Interviewer: The target is an MbcA/ParS/Xre antitoxin family protein from Pseudomonas aeruginosa, and the binder is a helical miniprotein of 76 residues.

Target sequence: MSDLKQIKIIHELIQILGLPSEASEALEFSLWLFGNNVDATLRWLQEPARGLGHKKPVDLLMTEEGRKQVILLINRIEYGVGL

Starting binder: SDFLEELREFARKYKRLVLNNIYSMPGGSAEAIVDAIVDEVEEEEGVKLSSSSRARMREIARAYLEHVLKVMEDLF

Folding the sequences together gives this model.
Amino acid sequence: MSDLKQIKIIHELIQILGLPSEASEALEFSLWLFGNNVDATLRWLQEPARGLGHKKPVDLLMTEEGRKQVILLINRIEYGVGL
Amino acid sequence: SDFLEELREFARKYKRLVLNNIYSMPGGSAEAIVDAIVDEVEEEEGVKLSSSSRARMREIARAYLEHVLKVMEDLF
């Protein structure tokens, strides 16, 4: 995915989900996890996640601490799917 | 020859391919996802597997898929 297309998608996700602009990095990691599948990413962001204490990623992305939690989970998943 | 070694090599080569098939097949059966994975490997490598080689690759792909789905439980 080109950098310009990804930037546009991230801005759209911020607007759709009502997120602060500081969430852009966590959204970049989210897209990376889902292989740039925007629909899968958007669905995941809006549903409670077991690895986030059953909180929604979109709710966590509202705060600096929550954004760090989301990025940490994504990295654990990416590492764990490797053998 | 060693199944675990084949599994690690498969994961190294096809991690993204496996993840993409999971994401594109919500509600798909494990067997349907495994078949899609092997079909895409054949396309990517430009080969047609013998029946025995395909059966072996299906075993490896299924084992990796089960591992990935277990790791991904925390996402959901």

What is the site like?

Designer: The target offers hydrophobic side chains, including L33, F34, W44, I77, V81 and L83, alongside charged R43, R50 and E78. All the structures and outcomes here are computational predictions, and none is measured by experiment.

Interviewer: What happens with binder mutations S24→A/S53→D/E73→D/L75→Y?

Designer: The calculation strongly disfavors them. In the parent, E73 forms a salt bridge with target R50, and L75 rests against target L33, W44 and I77. The mutant cannot be placed reliably, so contacts offer no explanation.

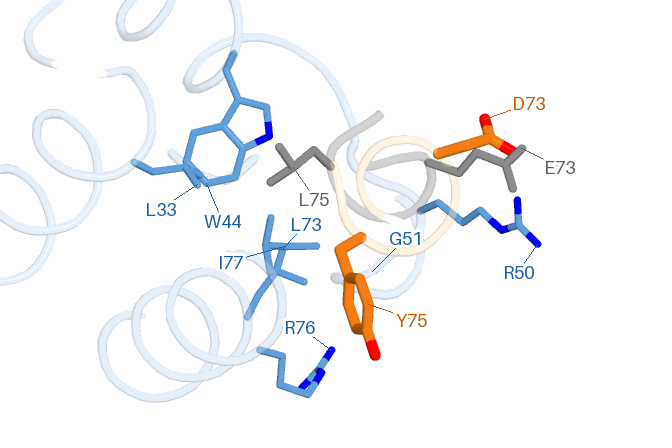
L75→Y and E73→D on the parent's pose near target W44, R50 and I77, with old side chains gray, new ones orange and target residues blue. Dashes in these pictures mark polar contacts in a single prediction; some don't hold up in repeat predictions, and the text doesn't count them.

Interviewer: And Y23→M/L75→Y?

Designer: That is predicted to be deleterious. Methionine gives up Y23's hydrogen bond to the backbone of target L33 and lies against F34, A40, R43 and W44. Binder Y75 bonds to the backbone of target R50 and G51, but binder E73 loses its salt bridge.

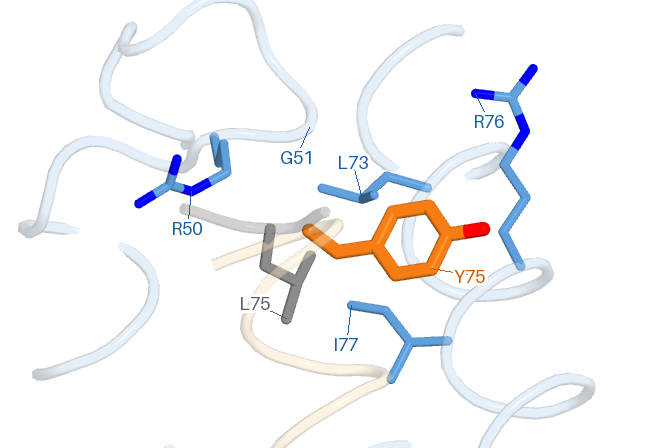
L75→Y near target R50, L73, R76 and I77, with the parent superimposed on the new pose.

Interviewer: What about N20→G/S24→A/K70→R/D74→K?

Designer: This mutant is favored and becomes the parent. Binder G20 gains a backbone hydrogen bond to target N37, and binder R16 settles against target W32 and L33. These gains may outweigh losing D74's bonds to target R50, though no single mutation can take credit.

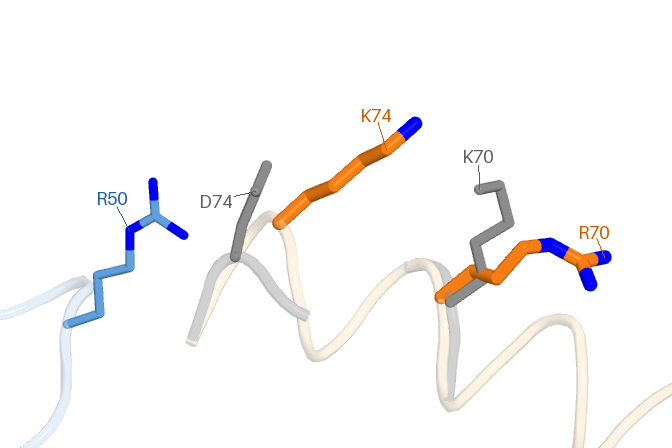
D74→K and K70→R with target R50, the parent overlaid on the new pose.

Interviewer: How does L19→S/P26→K/L75→E/F76→Y fare?

Designer: It is strongly disfavored. Serine keeps only part of L19's contact with target L33, F34 and V81. Binder positions 75 and 76 let go of target I77, and K26 only grazes target R43. Lost nonpolar packing is a likely cause.

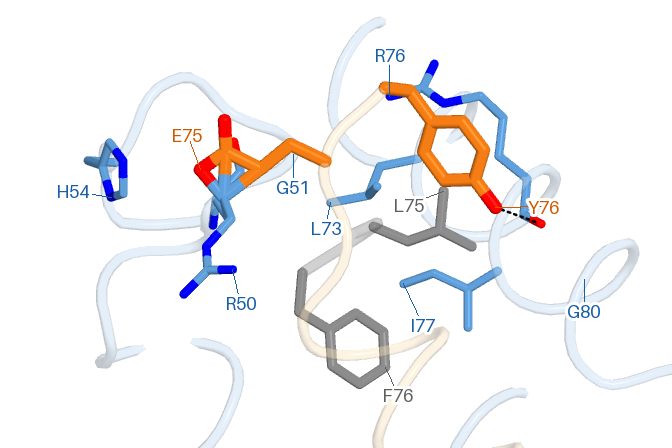
F76→Y and L75→E near target R50, G51 and I77, with the parent overlaid on the new pose.

Interviewer: And L19→I alone?

Designer: It is predicted to be highly deleterious. Isoleucine keeps target F34 and V81 but loses L33. It is as hydrophobic as leucine but branches nearer the backbone, suggesting that shape matters here.

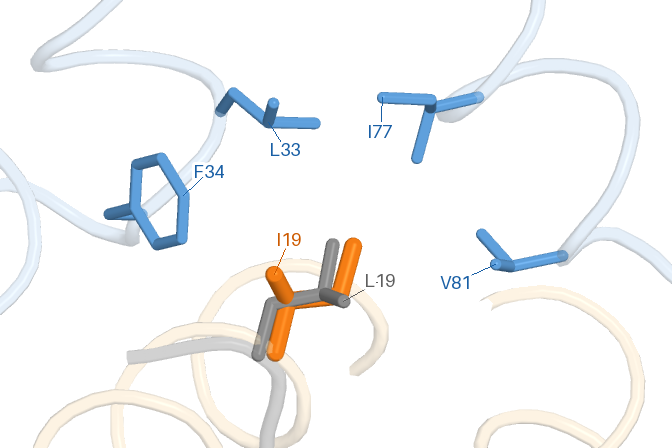
L19→I among target L33, F34, I77 and V81.

Interviewer: What does K15→I/R16→D/V71→E/F76→L do?

Designer: The calculation strongly disfavors it. In the parent, binder K15 and R16 both form salt bridges with target E78. Those vanish, position 76 leaves target I77, and the binder shifts. Replacing positive charge with negative near a glutamate probably contributes.

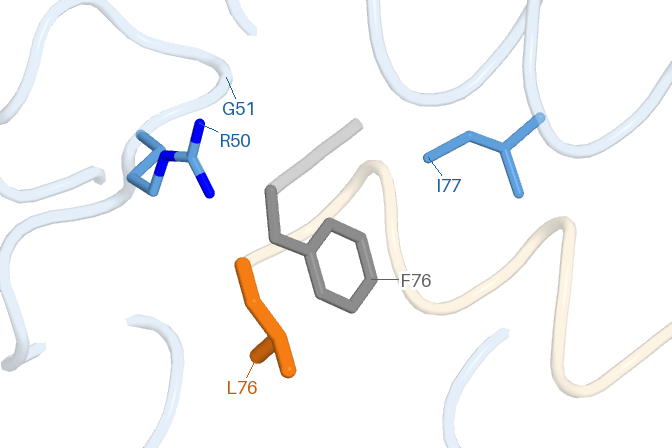
F76→L near target R50, G51 and I77.

Interviewer: How about K15→Y/Y64→F?

Designer: The pair is strongly disfavored. Binder Y15 replaces the salt bridge to target E78 with a hydrogen bond. Binder F64 still touches target L83 but lacks the hydroxyl that bonds to target V81's backbone. Either loss could matter.

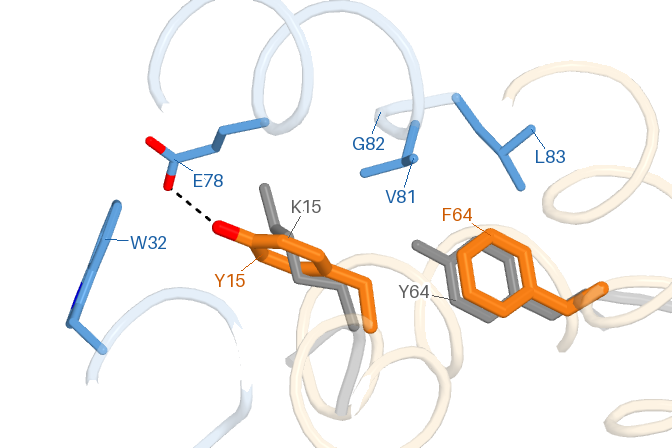
K15→Y and Y64→F with target E78, V81 and L83.

Interviewer: And A11→L?

Designer: It is predicted to be severely deleterious. Alanine sits against target L83, while the mutant has no dependable placement. Leucine may simply be too large for that space.

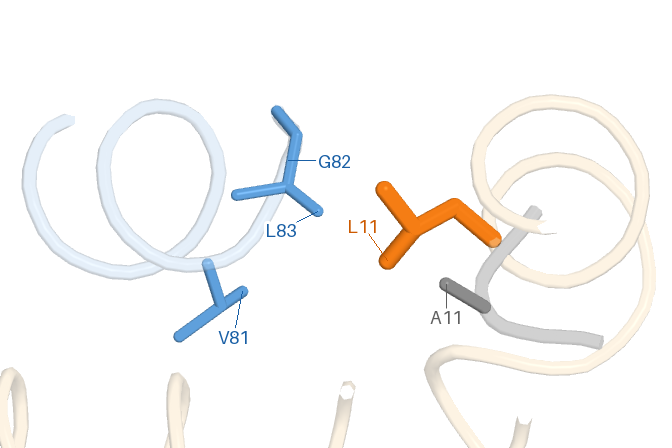
A11→L beside target V81, G82 and L83.

Interviewer: What comes of L19→V/Y23→H?

Designer: The calculation heavily disfavors it. The parent's L19 covers target L33, F34 and V81, while its Y23 covers target F34, A40 and W44. Smaller replacements may underfill this surface, but the mutant's position is too uncertain to tell.

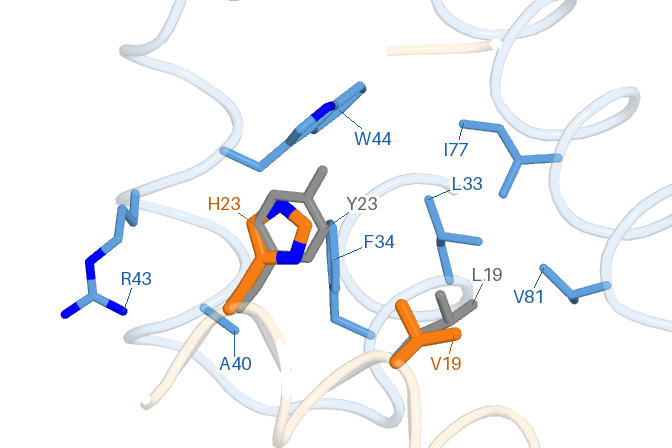
Y23→H and L19→V with target L33, F34, W44 and V81.

Interviewer: What about A32→E?

Designer: It is predicted to be beneficial and is carried forward. Neither residue, on the binder's second helix, keeps contact with the target. Binder Y64 gains packing against target V81, but the contacts give no direct explanation.

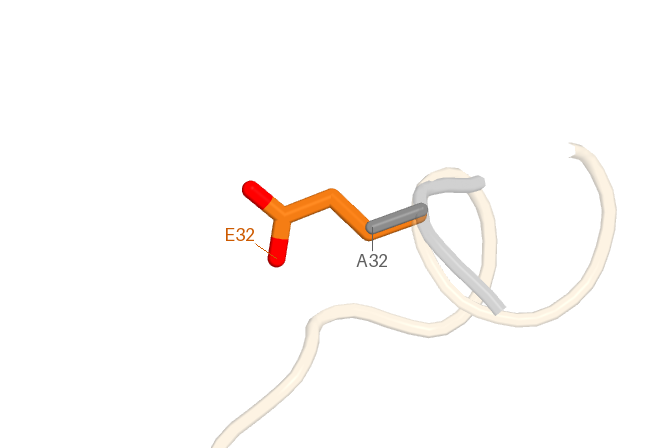
A32→E, with no target residue close enough to draw.

Interviewer: And G20→R/K74→Y?

Designer: That mutant is strongly disfavored. Arginine presses on target N37, where glycine only brushes F34, N37 and A40. Binder position 74 still just skims target R50. Crowding at position 20 is plausible, though unproven.

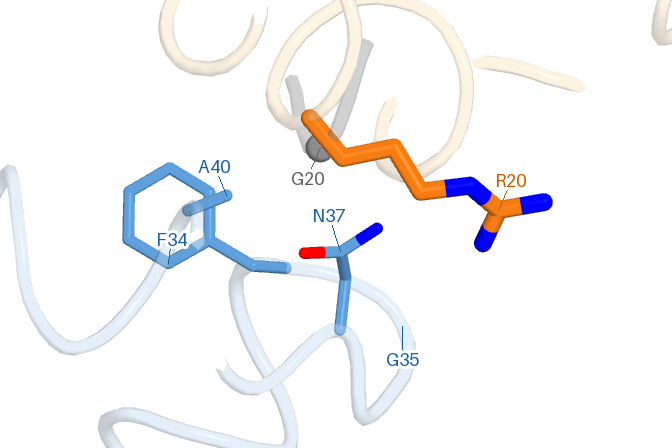
G20→R near target F34, G35, N37 and A40.

Interviewer: How does N21→T/L75→Y do?

Designer: It is strongly favored, giving a new parent. Binder L75 touches target I77 and bonds to G51. Tyrosine instead extends across target L73, R76 and I77, with backbone hydrogen bonds to R50 and G51. Binder F76 gains target W44, while T21 lightly touches target N37. The broad ring looks useful, but it also appears in two earlier, disfavored mutants, so any benefit may depend on the accompanying residues.

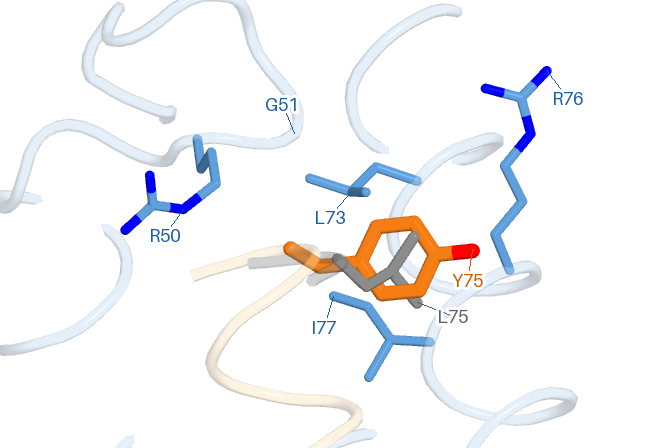
L75→Y with target R50, G51, L73, R76 and I77.

Interviewer: What about Y23→E/E73→R?

Designer: It is predicted to be very deleterious. Binder position 23 leaves target A40, R43 and W44 for N37, and the binder shifts, pulling its L7 and A11 off target L83. Binder position 73 keeps its backbone bond to target R50.

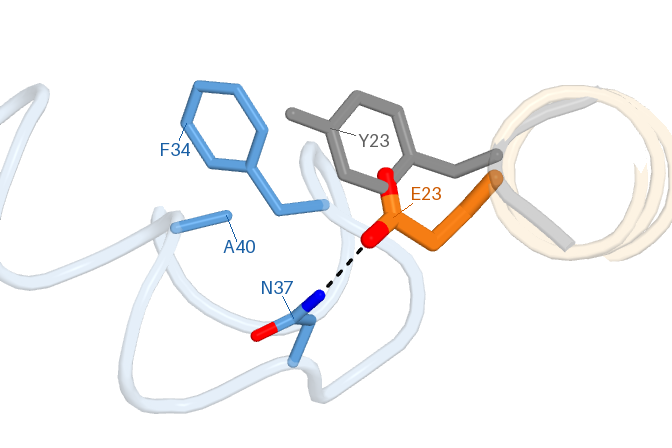
Y23→E near target F34, N37 and A40, with the parent overlaid on the new pose.

Interviewer: And Y23→E by itself?

Designer: The calculation strongly disfavors that too. The same shift and losses appear, so this mutation suffices to cause them. Charged glutamate seems a poor substitute for a ring on this largely nonpolar patch.

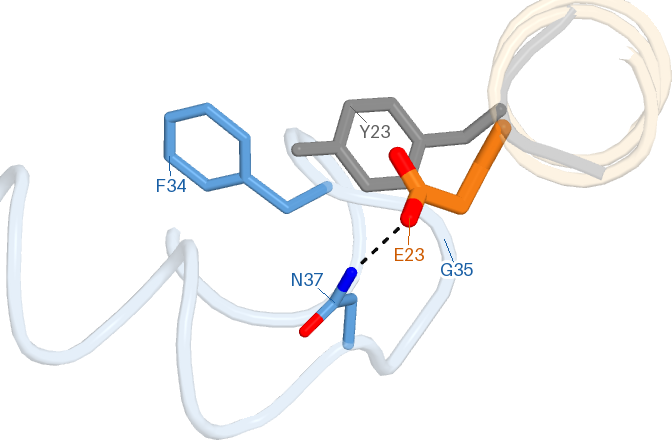
Y23→E near target F34, G35 and N37, with the parent superimposed on the new pose.

Interviewer: What does R62→K do?

Designer: It is predicted to be about neutral, so the parent stays. This third-helix position keeps its positive charge, and neither side chain makes lasting contact with the target.

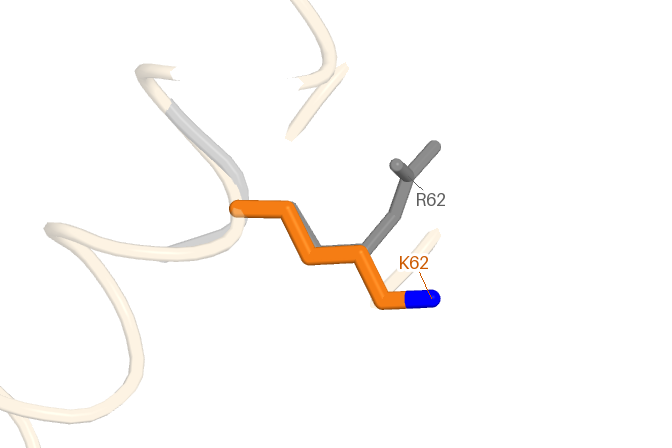
R62→K, with no target residue near enough to show.

Interviewer: And Y23→I/E66→A/E73→D/K74→I?

Designer: This set is disfavored. Binder I23 retains target F34, A40 and R43 but loses W44 and the backbone bond to R43. The other mutated positions show unchanged contacts, which hints at the missing ring without isolating it.

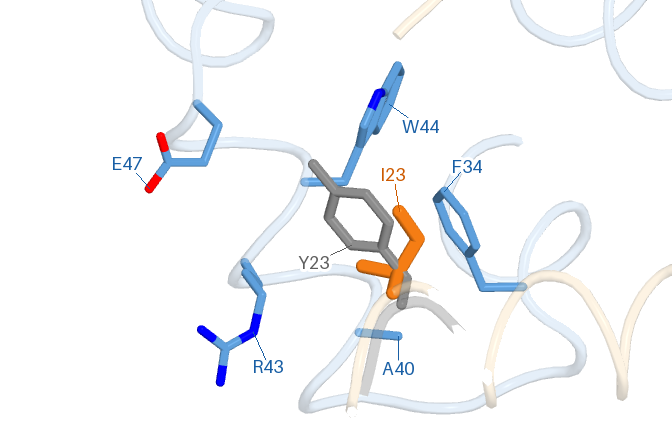
Y23→I among target F34, A40, R43 and W44.

Interviewer: Which design comes out best overall?

Designer: The one carrying N20→G/N21→T/S24→A/A32→E/K70→R/D74→K/L75→Y, which the calculation strongly favors over the start, with a confidently predicted interface.

Final binder: SDFLEELREFARKYKRLVLGTIYAMPGGSAEEIVDAIVDEVEEEEGVKLSSSSRARMREIARAYLEHVLRVMEKYF

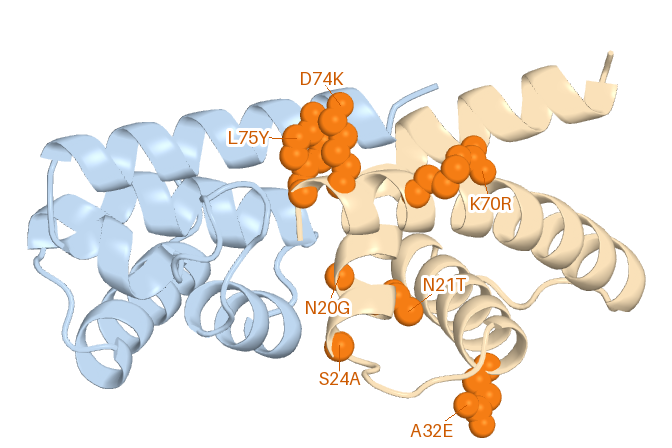
The final complex, with the target pale blue, the binder pale orange and side chains that differ from the start as orange spheres.

Interviewer: So what does this target want from a binder?

Designer: The predictions favor closely fitted hydrophobic packing with charge pairing beside it. On the binder's first helix, that means a small A11 and nonpolar L7 against target L83, and positive K15 and R16 beside target E78. Binder L19 spans target L33, F34 and V81, binder G20 lies close to target N37, and an aromatic Y23 reaches target F34 and W44.

At the binder's other end, Y64, H67, V68 and V71 hold the target's tail, G80 to L83, through packing and hydrogen bonds to its backbone. In the best design, aromatic Y75 and F76 cover target I77 and its neighbors.

The predictions argue against bulk at binder position 11, early branching at 19 and negative charge at 23. Less directly, because those mutations come in groups, they also argue against removing the positive charges at 15 and 16, enlarging 20 or making 75 acidic.